User: The target is a MarR family transcriptional regulator from Methanobrevibacter, possibly just one domain: MVEKNWKDDRIVLTPINLYMEYILLSYNNFLKEKLDDVSITYGELTYIYNIKYYPSISQRELAETLFVSEANVAKMIKKLVDKGLVKKQKDENNKSRNILTLTDKGEDVFVKINVLTCGWERKITKDLSNDDLFDLKEKLYHLTHESADL
The starting design is a 94-residue minibinder: SELEERFKEFLKDNGLAEILEKLSSEDIKNLLKHLRYAAEQGDPGAAAFFIFFYLRSALNSLSDDDDDDDDDFFSSLKSKLKKVAPFLKDFFDQ

This is the structural model for those sequences.
């Protein structure tokens, strides 16, 4: 058995953002391997979740929600439309406003990602007790809000 | 749909009928999609998680002011979910 010695100074000196980056890179690679027919980046996943949970959201509203430019949103939405995951429709009450919905393929991908993510999370937390896992999530939740307030 | 009606009967047969009063038709449709894929992945833990997720979400929107009944319900639910999750693959294979 090979033991890693990074419980020493490296645990404390490694900044939180590097831990998060390493985990997200590993997660993104996991998804690419599991979703052969559709490649999804972390950024695209965020868009899919927001479109699913905010039905009829516009590109402008999505830009406001994600704190990105409308140009960046338009570029990402074009990619998702080209992948067949998202569709644009004109708002019946405002012809200058486009609303976003998931296609049937987008809905299926959303479900697959949710289930795969659940399995992935349980694998990487398998050595944590339920109490440790709850404590970890509570702290991450707090950090998410603290970082958004900056 | 026929799948939704079969699922409702499956819940009743396994002592989970109370869930049917808490979940909307849309919640049941979304839950079934997650359960089908979890069964295809051979992941009963994911199946249990999504049953709990949709039910907890529904209960939080309805019962912000009554914690004691919810705690008893969730304790009973955990025991029942432990019994149900392994059978979901058989349910979807029919």
């Amino acid at each position: 058995m090979v033991e890693k010695n990074w419980k020493d100074d490296r645990i404390v000196l490694t900044p939180i953002n590097l831990y998060m980056e390493y985990i997200l890179l590993s997660y993104n690679n996991f998804l690419k391997e599991k979703l052969d027919d559709v490649s999804i980046t972390y950024g695209e996943l965020t868009y899919i979740y927001n479109i699913k949970y905010y039905p009829s959201i516009s590109q402008r509203e999505l830009a406001e929600t994600l704190f990105v430019s409308e140009a960046n949103v338009a570029k990402m939405i074009k990619k998702l439309v080209d992948k067949g995951l998202v569709k644009k429709q004109k708002d019946e009450n405002n012809k200058s406003r486009n609303i976003l919905t998931l296609t049937d393929k987008g809905e299926d991908v959303f479900v697959k990602i949710n289930v795969l993510t659940c399995g992935w999370e349980r694998k990487i937390t398998k050595d944590l007790s339920n109490d440790d896992l709850f404590d970890l999530k509570e702290k991450l939740y707090h950090l998410t809000h603290e970082s958004a307030d900056l | 749909s026929e799948l939704e009606e079969r699922f409702k009967e499956f819940l009743k047969d396994n002592g989970l009928a109370e869930i049917l009063e808490k979940l909307s038709s849309e919640d049941i449709k979304n839950l079934l999609k997650h359960l089908r894929y979890a069964a295809e992945q051979g992941d009963p833990g994911a199946a249990a998680f999504f049953i709990f997720f949709y039910l907890r979400s529904a209960l939080n929107s309805l019962s912000d002011d009554d914690d004691d009944d919810d705690d008893d319900f969730f304790s009973s639910l955990k025991s029942k979910l432990k019994k149900v999750a392994p059978f979901l693959k058989d349910f979807f294979d029919q």
Where do they meet?

Advisor: The binder's third and fourth helices lie against a helical stretch of the target, from Val111 to Arg122, whose middle is largely nonpolar. The structures and the effect of every mutation come from computer prediction, not measurement.

User: The binder's Ala46 and Phe50, in helix 4, rest on target Cys118 and Asn114/Val115 respectively. What does Ala46Ile+Phe50Ser do?

Advisor: It is predicted to destabilize the complex greatly, leaving no reliable placement for the binder. Isoleucine may crowd Cys118 while serine gives up the ring's packing; either could be responsible.

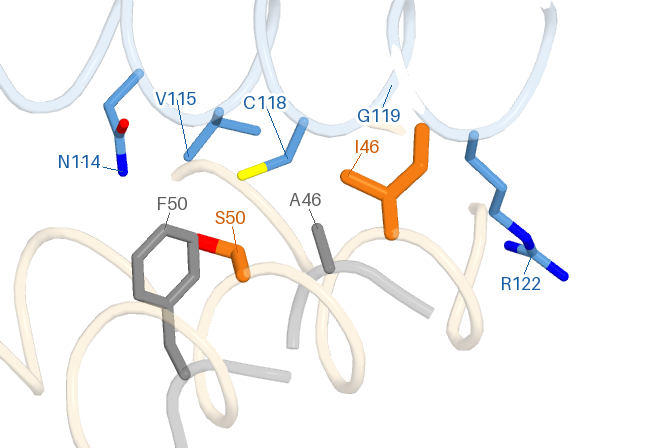
Ala46Ile+Phe50Ser near target Asn114, Val115 and Cys118, with old side chains gray, new ones orange and target residues blue. Only one of the repeated predictions is pictured each time, with dashes for its possible hydrogen bonds; the text follows the consensus of the predictions, so the two can differ.

User: Phe49, on the same helix, also leans on target Cys118. What about Phe49Val?

Advisor: This candidate ranks lower, and its docking becomes uncertain. Valine is hydrophobic too, but probably too short to replace the ring.

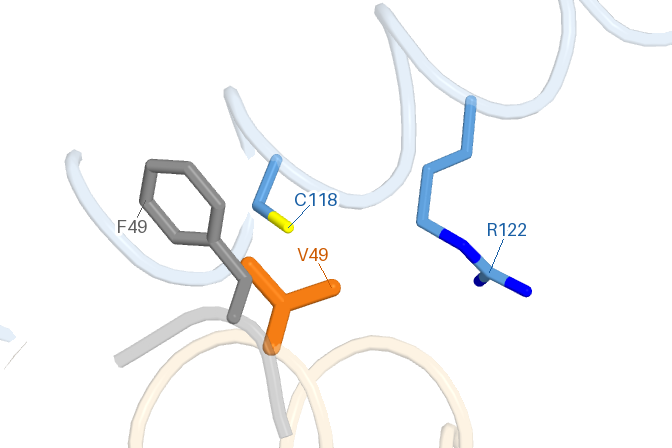
Phe49Val beside target Cys118 and Arg122.

User: Asn30Leu+Ala46Phe+Phe49Glu changes a helix 3 residue that grazes target Lys52, plus both residues on target Cys118. How does it fare?

Advisor: It is expected to be a much weaker binder, with no settled pose. Bulk at 46 or charge at 49 could plausibly disrupt the packing around Cys118.

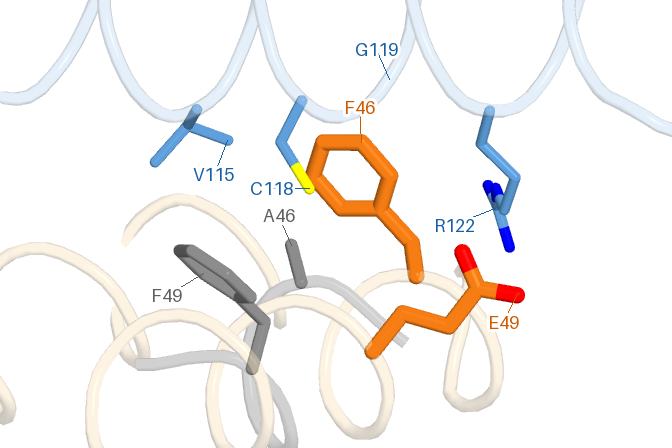
Ala46Phe+Phe49Glu near target Val115, Cys118 and Arg122.

User: In helix 3, Lys33 touches target Val111, His34 packs against Val111 and Val115 and hydrogen-bonds to Asn114, and Ala38 brushes Val115. What about Lys33Ala+His34Gln+Ala38Ser?

Advisor: Predicted binding is far worse, and no clear interface emerges. Shortening the lysine and removing the histidine ring may leave the target's valines poorly covered.

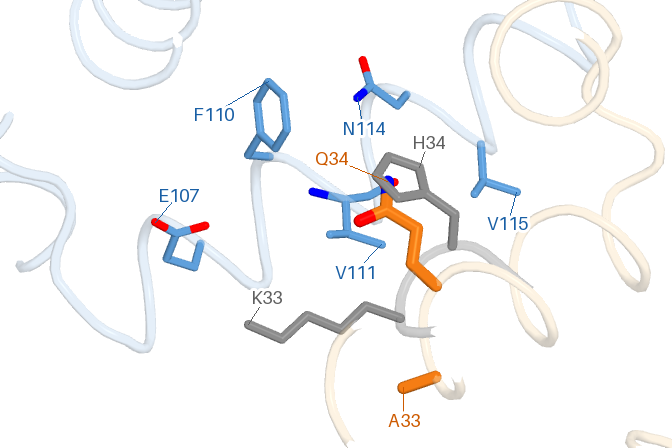
His34Gln+Lys33Ala overlaid on the earlier pose, near target Val111, Asn114 and Val115.

User: Further along helix 3, Tyr37 lies across target Lys112, Val115 and Leu116, and Gln41 meets Leu116. And Tyr37Gly+Gln41Arg?

Advisor: The pair is expected to hurt badly, and the binder's position is unresolved. Glycine removes a broad packing surface and tends to loosen helices, though arginine beside a leucine may also contribute.

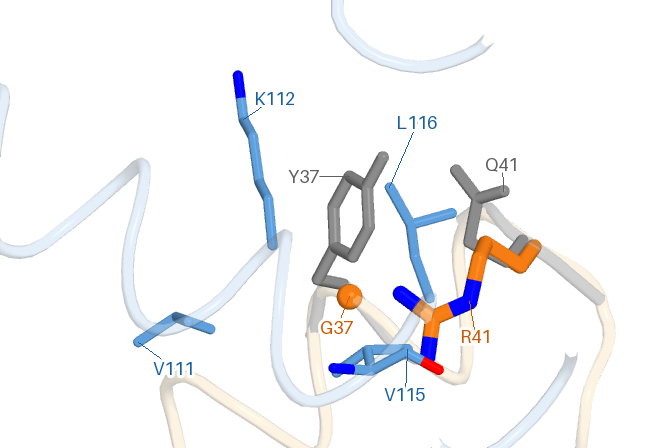
Tyr37Gly+Gln41Arg overlaid on the earlier pose, near target Lys112, Val115 and Leu116.

User: Ala46Leu+Phe50Leu alters the residues on target Cys118 and Asn114/Val115 while keeping both nonpolar. What happens?

Advisor: It ranks far lower, without a trustworthy pose. Hydrophobicity alone seems insufficient here, so shape probably matters at one or both positions.

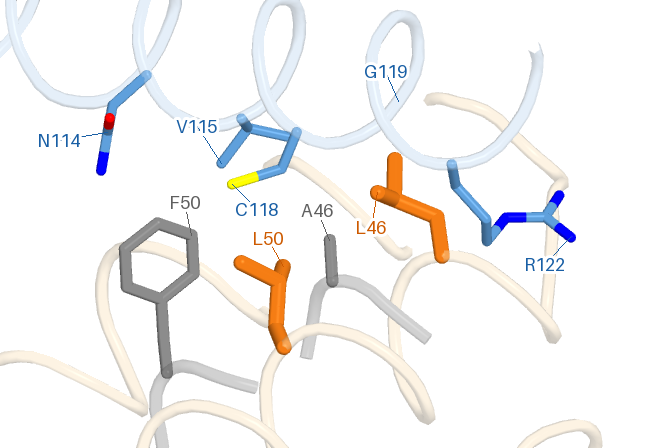
Ala46Leu+Phe50Leu near target Asn114, Val115 and Cys118.

User: Phe52, in helix 4, has no lasting contact with the target. What does Phe52Met do?

Advisor: It is predicted to stabilize the complex, making this the best design so far. Methionine makes no consistent target contact either, so the contacts don't explain the gain.

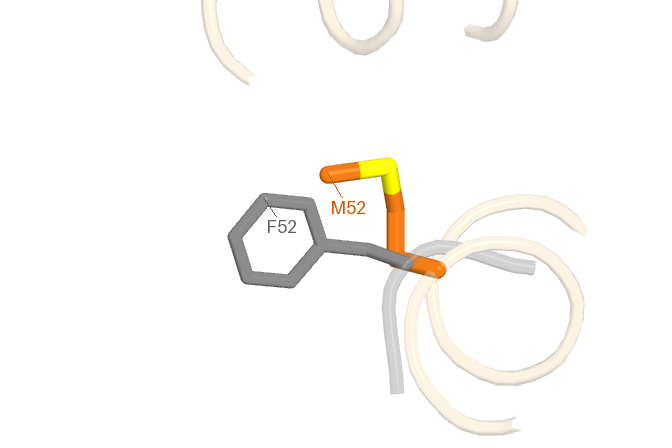
Phe52Met, with no target residue close enough to draw.

User: Building on that, what about Phe49His, replacing a ring that sits on target Cys118?

Advisor: The ranking is essentially unchanged, and phenylalanine stays. Histidine also packs against Cys118. Given the result with valine, a flat ring may matter more here than strong hydrophobicity.

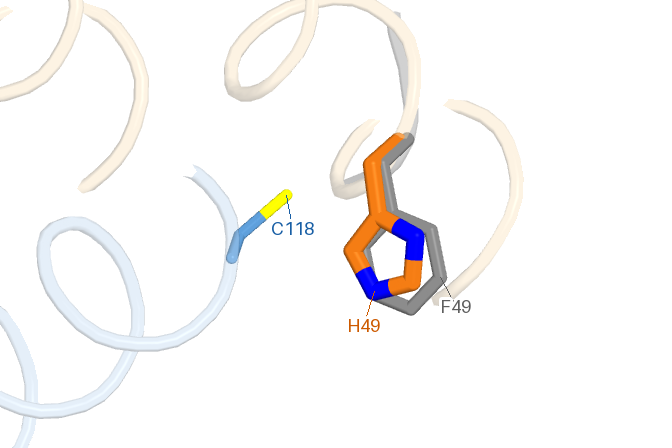
Phe49His beside target Cys118.

User: The loop residue Asp43 forms a salt bridge with target Arg122, while Ala46 and Phe49 contact Cys118. How about Asp43Glu+Ala46Ile+Phe49Arg?

Advisor: A much weaker binder is expected, with no dependable docking. Glutamate preserves the charge, so likelier causes are crowding at 46 or a positive charge at 49, near Arg122.

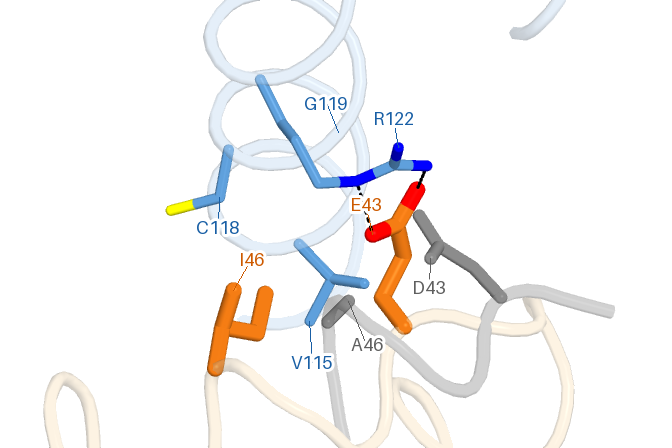
Asp43Glu+Ala46Ile near target Cys118, Gly119 and Arg122.

User: Glu26 in helix 3 and Ala58 in helix 4 make no regular target contact, and Phe53 only skims the target's Tyr53. What does Glu26Ala+Phe53Gln+Ala58Thr give?

Advisor: It is predicted to bind better, and all three mutations carry forward. The binder shifts: Gln53 lightly touches target Glu121, Leu133 and Lys137, and Phe49 gains packing on Glu121, Arg122 and Leu133. Asp43 loses its salt bridge, and Phe50 leaves Asn114 and Val115. Ala26 and Thr58 stay off the interface. Glutamine may suit these charged neighbors, but its share of the gain is unknown.

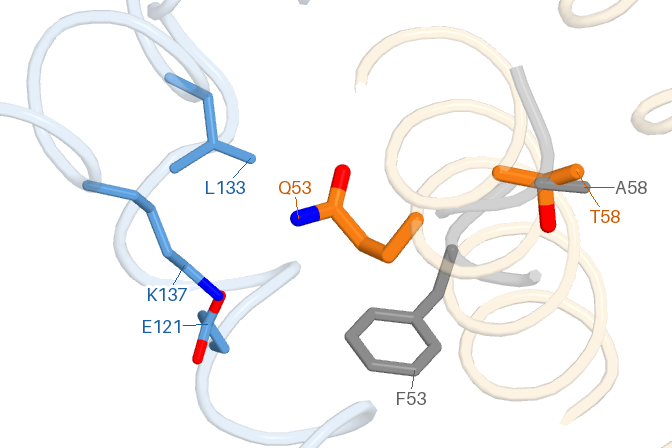
Phe53Gln+Ala58Thr, with the old binder overlaid on the new pose, near target Glu121, Leu133 and Lys137.

User: Asn60, in helix 4, now rests on target Phe134. What about Asn60Leu?

Advisor: That is expected to hurt. Leucine still meets Phe134; elsewhere, Ala38 packs on target Val115 and Asp43 regains Arg122, but Tyr37 loses Leu116. These contacts offer no clear explanation, and pairing nonpolar groups need not be a gain.

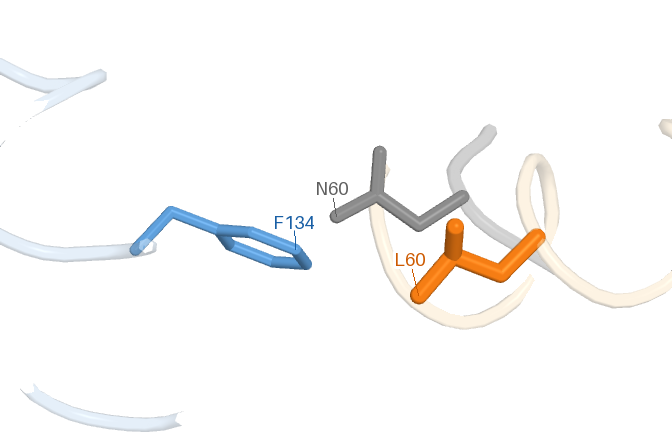
Asn60Leu beside target Phe134.

User: His34 still lies on target Val111, Asn114 and Val115, with its hydrogen bond to Asn114. And His34Glu alone?

Advisor: The complex is predicted to be strongly destabilized, with no well-defined pose. The ring probably supplies packing and hydrogen bonding together, whereas glutamate puts a charge against the valines.

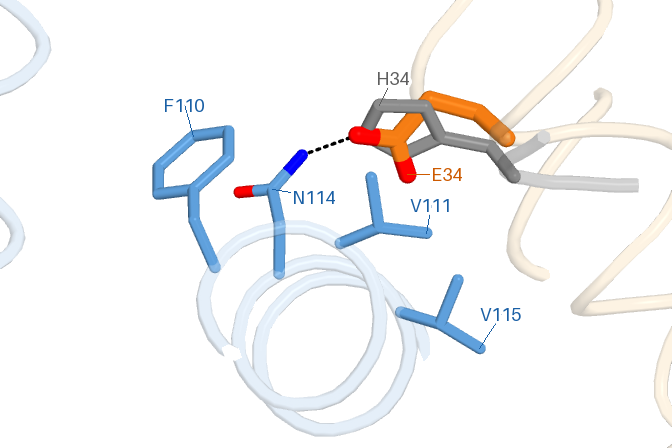
His34Glu near target Val111, Asn114 and Val115.

User: Ala46 now lightly touches target Val115, Cys118, Gly119 and Arg122, while Met52 and helix 5's Phe74 graze Asn130. What about Ala46Lys+Met52Lys+Phe74Pro?

Advisor: It ranks far lower, and the binder cannot be placed with confidence. Lysine may not fit at 46, and proline may break helix 5.

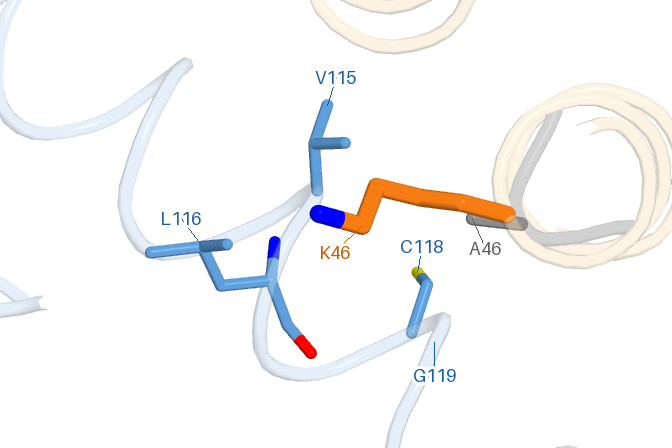
Ala46Lys overlaid on the earlier pose, near target Val115, Cys118 and Gly119.

User: Phe49 contacts target Cys118, Glu121, Arg122 and Leu133, while Lys82 in helix 5 has no stable partner on the target. How does Phe49His+Lys82Asp fare?

Advisor: It is expected to be a stronger binder and becomes the best design so far. His49 lets go of Leu133, keeps the other packing and hydrogen-bonds to Glu121, while Asp82 forms a salt bridge with Arg122. Met52 settles on target Asn130 and Gln53 hydrogen-bonds to Lys137, although the binder's Lys78 approaches the like-charged Arg122. Better polar pairing is a likely reason. Phe49His alone was neutral before the pose shifted, so that result cannot assign the credit here.

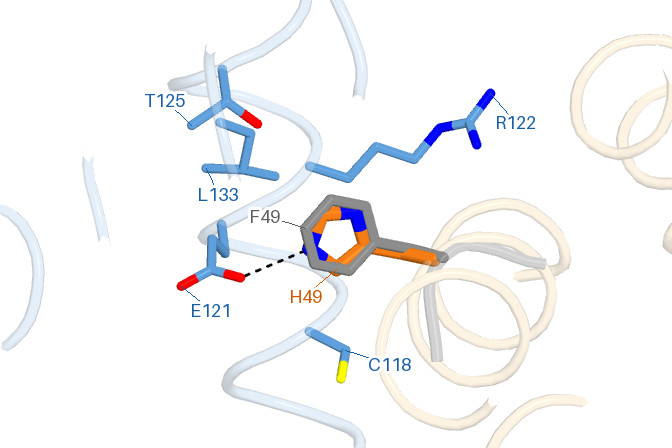
Phe49His near target Cys118, Glu121, Arg122 and Leu133.

User: Lys22 in helix 2, Glu40 in helix 3 and Asp64 in a loop all lack steady target contacts. What does Lys22Gly+Glu40Lys+Asp64Glu do?

Advisor: Predicted binding stays about level, so it is not kept. The new residues remain off the interface. Lys33 gains a salt bridge to target Asp108, and Ala38 and Ala46 pack on Val115, but Tyr37 loses Leu116, Ala46 loses Cys118 and Met52 loses Asn130. These changes may cancel out.

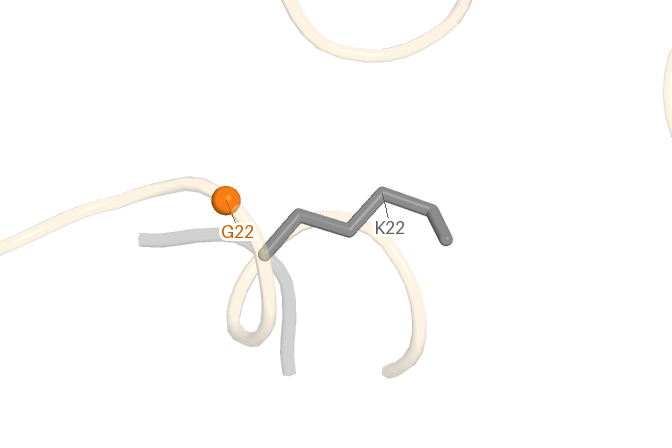
Lys22Gly, with the old binder overlaid on the new pose and no target residue close enough to draw.

User: Ala38 brushes target Val115, and Ala46 sits on Cys118. What about Ala38Glu+Ala46Gly?

Advisor: It is predicted to bind far worse, with the arrangement left uncertain. Glutamate brings charge to a nonpolar patch, and glycine removes a methyl group that may support both the packing and the helix.

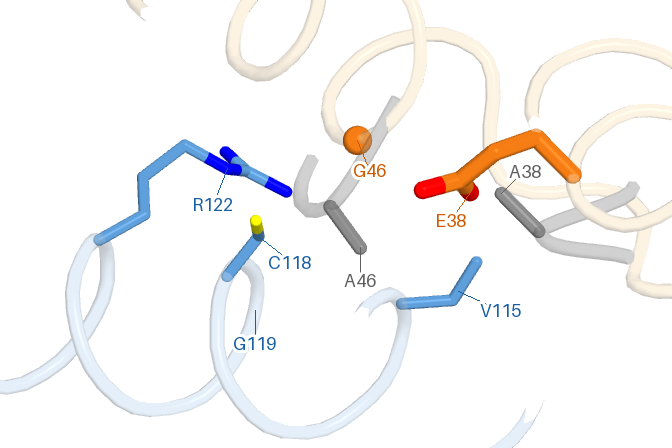
Ala38Glu+Ala46Gly near target Val115, Cys118 and Gly119.

User: Asp43 is just in reach of target Gly119, Phe50 lies on Cys118, and Phe74 on Asn130. And Asp43Ser+Phe50Arg+Phe74Leu?

Advisor: A large destabilization is predicted, with no convincing pose. Arginine may be poorly accommodated against Cys118, though the other mutations could matter too.

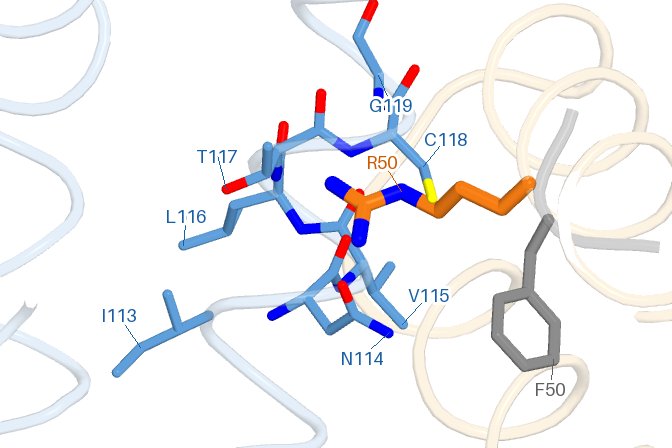
Phe50Arg overlaid on the earlier pose, near target Asn114, Val115 and Cys118.

User: Gln41 makes slight contact with target Leu116, and Asp93 in helix 5 makes none that lasts. What about Gln41Ile+Asp93Ala?

Advisor: The pair is expected to help, and both are kept. Ile41 lightly touches target Val115 and Leu116, Ala93 stays clear, and Tyr37 loses its packing on Leu116. Isoleucine may suit that nonpolar patch, but such faint contacts leave the cause open.

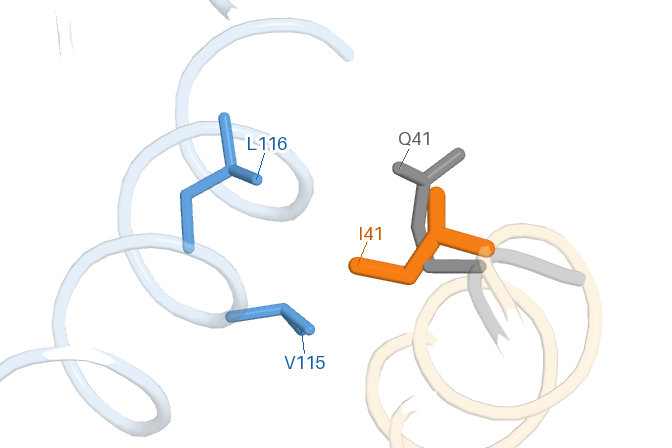
Gln41Ile beside target Val115 and Leu116.

User: Which design is best overall?

Advisor: That last candidate, which ranks far above the start and has a confidently predicted interface. It carries Glu26Ala+Gln41Ile+Phe49His+Phe52Met+Phe53Gln+Ala58Thr+Lys82Asp+Asp93Ala.
Its sequence is: SELEERFKEFLKDNGLAEILEKLSSADIKNLLKHLRYAAEIGDPGAAAHFIMQYLRSTLNSLSDDDDDDDDDFFSSLKSKLDKVAPFLKDFFAQ

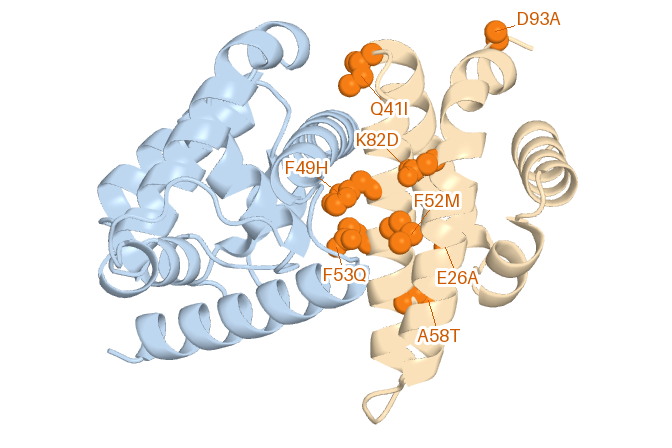
The final complex, with the target pale blue, the binder pale orange and side chains that differ from the start as orange spheres.

User: What does this target want from a binder?

Advisor: The predictions favor closely fitted packing along target Val111, Val115 and Cys118. Binder helix 3 supplies Lys33, Tyr37 and His34, whose ring also hydrogen-bonds to Asn114. Around Cys118, they favor a small alanine at 46 and rings at 49 and 50. The cases for His34 and a ring at 49 rest on single mutations; the others come from combinations and are less certain.

Beside that patch, they favor matched polar partners: binder His49 with target Glu121, Asp82 with Arg122, Gln53 with Asn130 and Lys137, and Arg56 with Asp131. Binder Met52 and Phe74 pack on target Asn130, and Arg56 and Asn60 on Phe134, where asparagine ranks above leucine. Like charges remain close, with binder Lys78 near target Arg122 and Asp71 near Asp131, but their cost is untested.

The predictions argue against glutamate at 34 and valine at 49. More tentatively, they discourage replacing Ala46, removing the rings at 37 or 50, adding charge against the nonpolar patch, and putting glycine or proline at helical positions that touch the target.